The target is a FimD/PapC C-terminal domain-containing protein from Morganellaceae, possibly just one domain of it.

Target sequence: MKKGYKLLITLKTPDNKEIPLGAKATMGGDTEYLVSNFNTLYFIADKEKGDIRVTWKQDGNMQQCIIRYDITGTLPTNGIYITKLNCQREI

Starting nanobody, numbered sequentially along the chain: QVQLVESGGGLVQAGGSLRLSCAASGIIFSIFAMGWYRQAPGKERELVAGIAFLFGLEYYADSVKGRFTISRDNAKNTVYLQMNSLKPEDTAVYYCAALVVLDRIRDYWGQGTQVTVSS

Folding the sequences together gives this model.
């Protein structure tokens, strides 16, 4: 199995709205992760940097935002990379 | 496995105070955050306050800033929500929640405690 980077990301949105619990996060592979309590995403990535797409339904419409992370040169805490990142609407 | 036991809800007059408690037991070293959500009838569940254990970072909803304070007692693995200057719009079921990370992330919830603020 390839080495993975365990990311624990606190998500911020530009409009301060909470991302719904259970919003789906992926980097385009088959594996999906769900946004948990407190706007927090646990994601195992195969790269030190990349884009994670978060999607959810609101009023029947698909919503999405993008997390751009980069842990290059940082040290994990107890094997987990912990950070806060904006989840930006795609333009 | 984590278990959450809530206490401290009840009926209080506007302007009064309540203190909610949530005691965690089980695999306590795996808890990364704890806090409180609330849900009033006919409304969506909303974040009230949370605390990230590793950073000591506190989160508050705008509607409760300056009135509510979240705190932690590490010796008892208990989180408190001090609610001051209560308003009728604070009436809701308050749920303790915990974020646990082991081999995967897991969300745990308490059963909820009713807070009713009379005018």
């Amino acid at each position: 199995m390839k080495k993975g980077y365990k990311l624990l990301i606190t998500l911020k949105t530009p409009d301060n709205k909470e991302i719904p619990l259970g919003a789906k996060a992926t980097m385009g592979g088959d594996t999906e992760y769900l946004v948990s309590n407190f706007n927090t995403l646990y994601f195992i990535a195969d790269k030190e940097k990349g884009d994670i797409r978060v999607t959810w339904k609101q009023d029947g419409n698909m919503q999405q935002c993008i997390i751009r992370y980069d842990i290059t040169g940082t040290l994990p805490t107890n094997g987990i990379y912990i950070t806060k990142l904006n989840c930006q609407r795609e333009i | 496995q984590v278990q959450l036991v809530e206490s401290g809800g009840g009926l209080v007059q506007a302007g009064g105070s309540l203190r909610l408690s949530c005691a965690a037991s089980g695999i306590i070293f795996s808890i990364f955050a704890m806090g409180w959500y609330r849900q009033a009838p006919g409304k969506e569940r909303e974040l009230v306050a949370g605390i990230a254990f590793l950073f000591g970072l506190e989160y508050y909803a705008d509607s409760v800033k300056g009135r509510f304070t979240i705190s932690r007692d590490n010796a008892k693995n208990t989180v408190y929500l001090q609610m001051n200057s209560l308003k009728p719009e604070d009436t809701a079921v308050y749920y303790c929640a915990a974020l646990v990370v082991l081999d995967r992330i897991r969300d745990y919830w308490g059963q909820g405690t009713q807070v009713t603020v009379s005018s």

Every structure and every change in binding described here comes from computation, with nothing measured.

The first mutant, D107Y in CDR3, is predicted to weaken binding. The binder's Asp107 rests against target Ser36 and Asn37, hydrogen-bonding to both the side chain and backbone of Asn37. The mutant cannot be placed reliably, but a tyrosine ring is plausibly too bulky for this close polar contact. The starting design remains the incumbent.

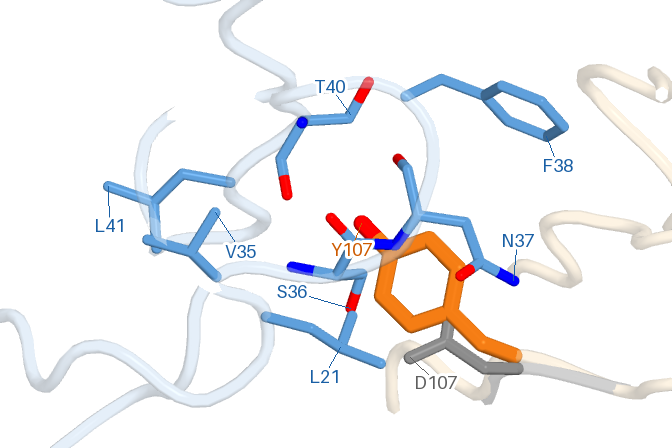
D107Y near target Ser36, Asn37 and Phe38, with the mutant laid onto the earlier pose (old side chain gray, new one orange, target residues blue). Dashes in these pictures mark polar contacts in a single prediction; the text goes by what most predictions agree on, which may be fewer bonds.

Combining A33L in CDR1, L54F in CDR2 and D107Q is predicted to be harmful. In the incumbent, these positions meet target Phe38, Ile82 and the Ser36–Asn37 pair, respectively. Each swap enlarges a side chain, so crowding is possible, but without a trustworthy pose none can be singled out.

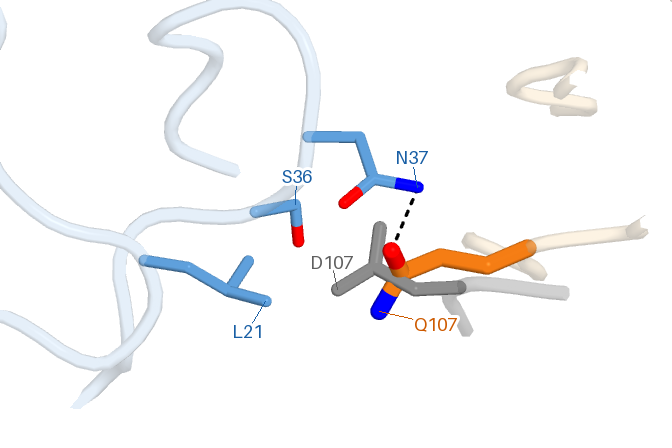
D107Q with target Leu21, Ser36 and Asn37.

Together, L54W and D107T are predicted to strengthen binding. Trp54 keeps leucine's contact with target Ile82 and extends to Thr77. Thr107 still hydrogen-bonds to Asn37, though the backbone bond and Ser36 contact disappear, as does binder Trp109's contact with Asn37. The broader ring may outweigh these losses, but the swaps are not tested separately. This mutant becomes the incumbent.

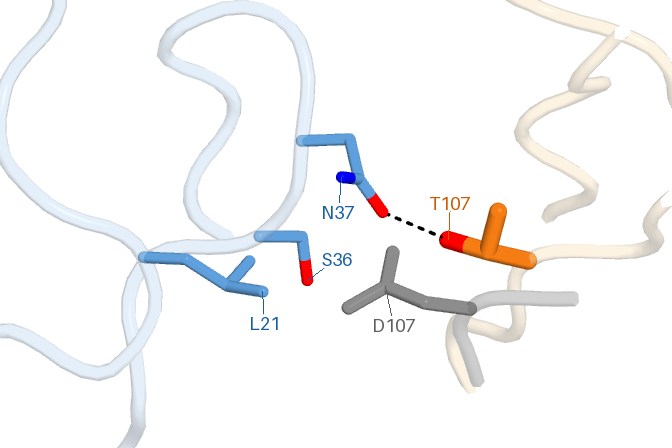
D107T with target Leu21, Ser36 and Asn37.

F32H, in CDR1, is predicted to be harmless but brings no gain, so the incumbent stays. Binder Phe32 lies against target Leu8, Thr40 and Ile82, whereas histidine reaches only Leu8. The contacts do not explain why this loss costs so little.

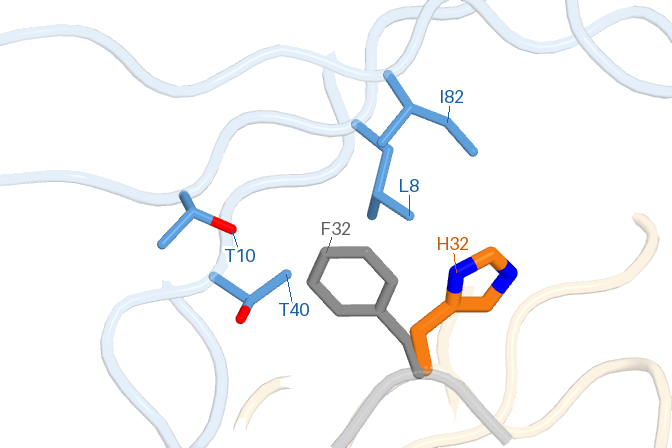
F32H with target Leu8, Thr10, Thr40 and Ile82.

With D103S in CDR3, predicted binding is essentially unchanged. Aspartate and serine both merely graze target Tyr42, suggesting that the charge contributes little. Binder Val101 loses its contact with Tyr42 at no evident cost. Asp103 is retained.

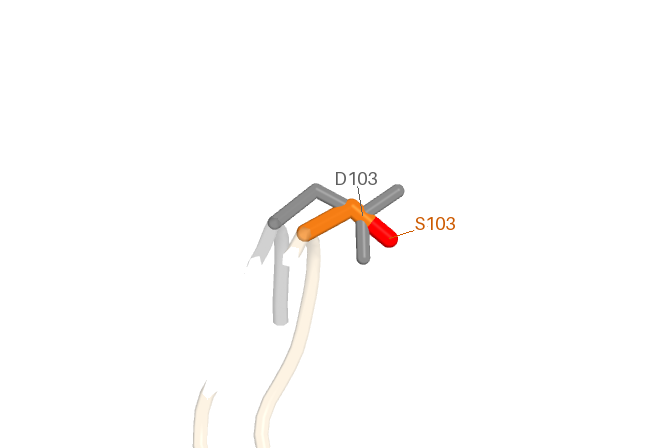
D103S, with no target residue near enough to draw.

D103W is predicted to be neutral. Tryptophan finds no lasting partner on the target, and Val101 again parts from Tyr42. Since small, large and charged side chains fare alike, position 103 probably lies outside the working interface. The incumbent stands.

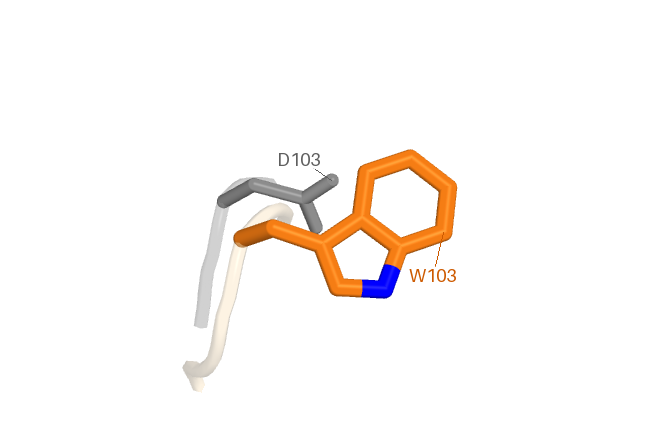
D103W, with no target residue in range.

The triple mutant G35N, W54I and T107S is predicted to weaken binding sharply. In the incumbent, CDR1's Gly35 skims target Phe38, Trp54 covers Thr77 and Ile82, and Thr107 bonds to Asn37. Asparagine may crowd a space that suits glycine, while the other swaps remove packing surface. No dependable pose emerges to test either idea.

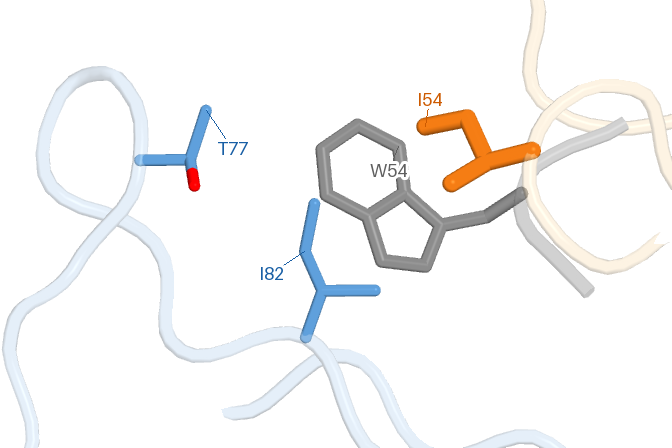
W54I near target Thr77 and Ile82, with the mutant laid onto the earlier pose.

Pairing F55N with Y59V in CDR2 is predicted to be harmful. Binder Phe55 spreads across target Thr10, Ile82, Thr83 and Lys84, while Tyr59 only brushes Thr10 and Phe38. Neither replacement holds a steady contact. Losing the ring at 55 is the likelier cost, and a hydrogen bond gained between framework Tyr37 and the backbone of target Phe38 does not compensate.

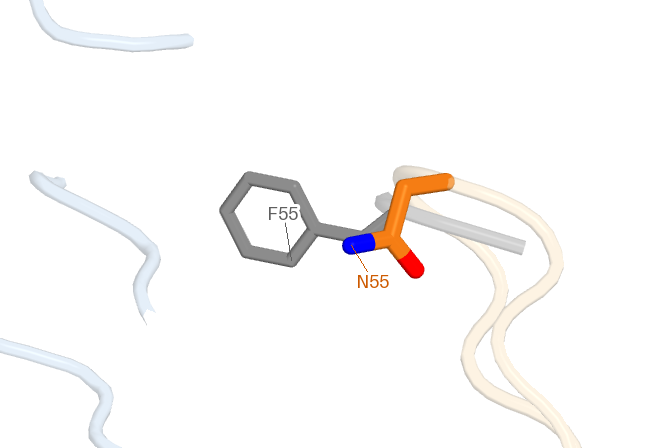
F55N, with the old binder laid onto the new pose and no target residue close enough to draw.

F32L with I105L, in CDR3, is predicted to weaken binding. Leu32 keeps target Leu8 but loses Thr40 and Ile82, and Leu105 keeps Tyr42 but loses Ser36. Binder Val101 also leaves Leu8 and Tyr42. Packing thins across this largely hydrophobic patch, though the blame cannot be divided between the swaps.

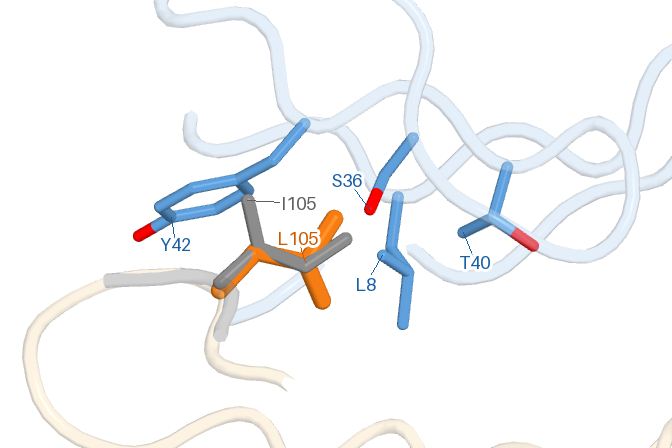
I105L with target Leu8, Ser36, Thr40 and Tyr42.

The pair F55W and Y59S is predicted to be helpful. Trp55 covers the same target residues as phenylalanine and adds a hydrogen bond to Thr10, which its indole NH is equipped to donate. Ser59 makes no steady contact, and binder Leu57 and Val101 lose Lys84 and Tyr42, respectively. The tryptophan therefore looks the likelier source of the gain. Both swaps enter the incumbent.

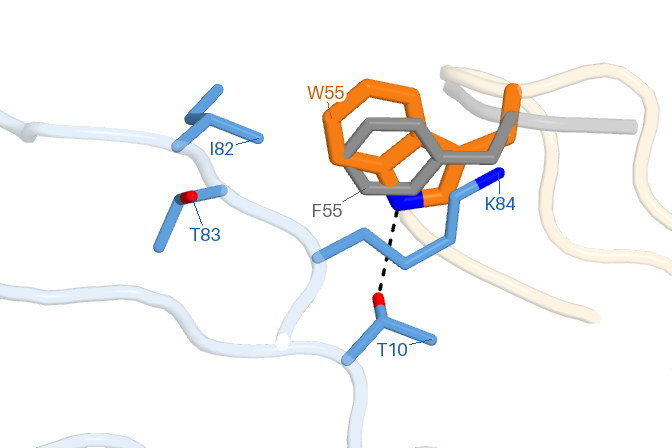
F55W with target Thr10, Ile82, Thr83 and Lys84.

Introducing F32R and M34R into CDR1 is predicted to be harmful. Arg32 retains only target Leu8, and Arg34, like methionine, hardly reaches Phe38. Although binder Val101 regains Tyr42, Trp55 loses its packing and hydrogen bond with Thr10. Long, charged side chains may unsettle the loops beside this nonpolar surface.

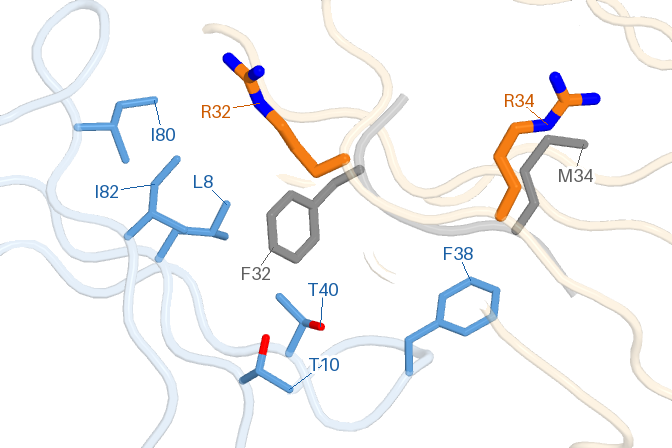
F32R and M34R with target Leu8, Thr10, Phe38, Thr40, Ile80 and Ile82.

W54L, W55F and I105L together are predicted to weaken binding. The CDR2 swaps restore the starting residues, giving up target Thr77, Lys84 and the hydrogen bond to Thr10. Leu105 trades Ser36 and Thr40 for Leu8 while keeping Tyr42. The result is consistent with the tryptophans being useful, although the swap at 105 clouds the comparison.

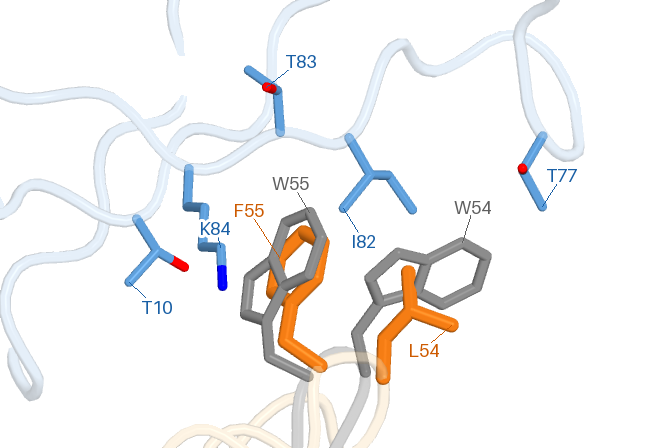
W55F and W54L with target Thr10, Thr77, Ile82, Thr83 and Lys84.

For F32I with L99Q in CDR3, the prediction is much weaker binding. The incumbent's Leu99 sits against target Phe38 and Thr40, and Phe32 also touches Thr40. A polar amide and the loss of a flat ring could disrupt this shared patch, but the mutant's pose is too uncertain to tell.

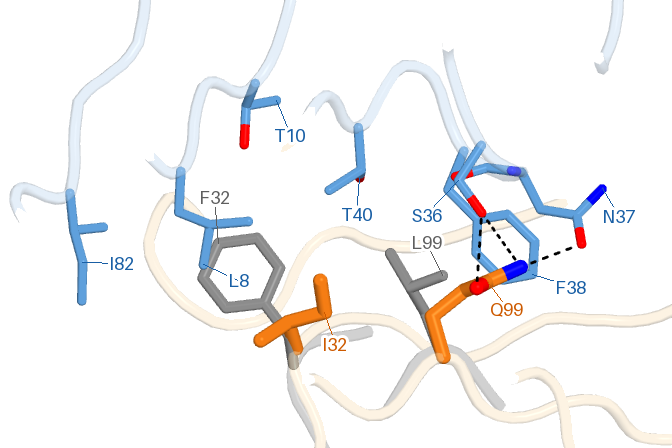
L99Q and F32I with target residues including Leu8, Phe38, Thr40 and Ile82.

The combination of F29G in CDR1, S59R and V101F is predicted to strengthen binding. Position 29 has no steady contact before or after. Arg59 reaches where serine could not, hydrogen-bonding to target Asn16 and the backbone of Leu11 and lying against Asn16, Glu18 and Asn39. Phe101 adds Tyr42 and Ile80 to valine's contact with Leu8. Binder Leu57 also gains Lys12, and Leu99 gains Asn37. Either the polar reach or the added aromatic surface could account for the gain, and all three swaps carry forward.

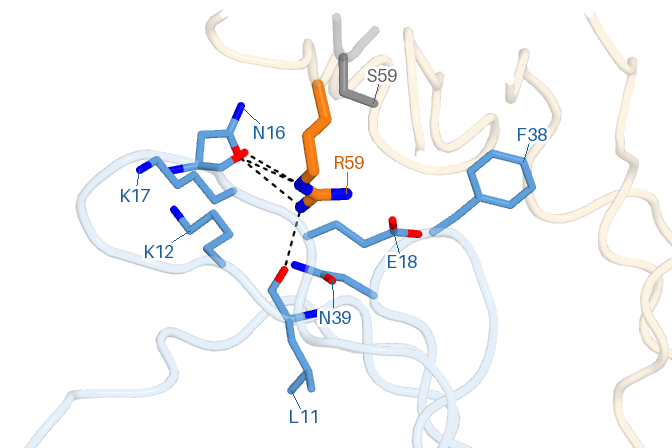
S59R with target residues including Leu11, Asn16, Glu18 and Asn39.

W55E with I105T is predicted to be harmful. Glu55 forms a salt bridge with target Lys84 but abandons Thr10, Ile82 and Thr83. Thr105 hydrogen-bonds to Ser36 but loses Tyr42. Binder Leu99 shifts from Asn37 to Ser36, while Leu57 and Arg59 lose Lys12 and Glu18, respectively. The new polar bonds, which must compete with water, apparently cannot repay the lost packing.

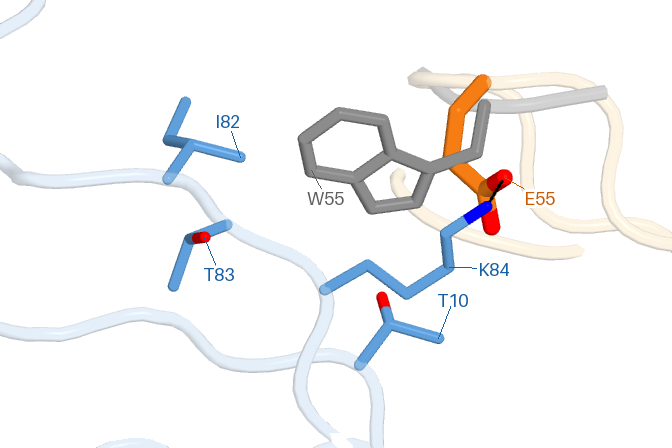
W55E with target Thr10, Ile82, Thr83 and Lys84.

I105L alone is predicted to strengthen binding. Leucine keeps isoleucine's contacts with target Ser36 and Tyr42 and adds Leu8, Thr40 and Leu41. This seems to outweigh the loss of the contacts that binder Leu57, Arg59 and Leu99 made with Lys12, Glu18 and Asn37. Leucine made fewer contacts in the earlier mutants, so either their accompanying swaps masked its benefit or it needs the present neighbors, such as Phe101. This mutant becomes the incumbent.

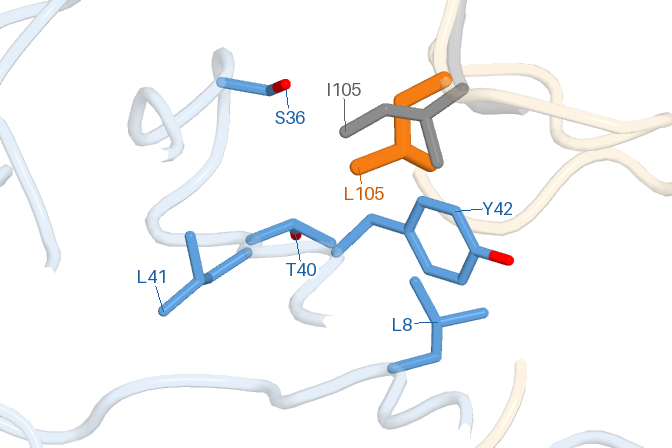
I105L with target Leu8, Ser36, Thr40, Leu41 and Tyr42.

That incumbent is the best design overall, with a confidently modelled interface and predicted binding far stronger than at the start. It carries F29G, L54W, F55W, Y59R, V101F, I105L and D107T.

Final sequence: QVQLVESGGGLVQAGGSLRLSCAASGIIGSIFAMGWYRQAPGKERELVAGIAFWWGLERYADSVKGRFTISRDNAKNTVYLQMNSLKPEDTAVYYCAALVFLDRLRTYWGQGTQVTVSS

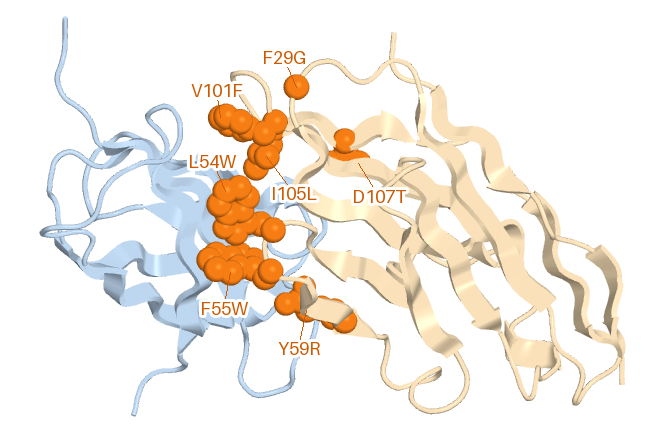
The final complex, with the target pale blue, the binder pale orange and side chains that differ from the start as orange spheres.

Against this target, the predictions favor broad nonpolar packing edged with hydrogen bonds. The target surface around Leu8, Thr40, Tyr42, Ile80 and Ile82 suits aromatic rings at binder positions 32, 54 and 101, with leucine at 105. Tryptophan at 55 both covers Ile82 through Lys84 and bonds to Thr10. Target Phe38 is enclosed by binder Ala33, Tyr37, Leu47, Ala97 and Leu99, all retained from the start.

On the polar side, the favored design places a compact hydrogen-bonding residue at 107 against target Asn37 and a long arginine at 59 toward Asn16 and the Leu11 backbone. Framework Tyr37 bonds to target Glu18 and Asn37, and framework Asp62 pairs with Lys17. Position 103 offers little.

The predictions argue against a bulky ring at 107. With less certainty, since the swaps came in groups, they also discourage aliphatic or charged residues at 32, larger residues at 33 and 35, and polar residues in place of the packing at 55, 99 and 105, even when a salt bridge or hydrogen bond results.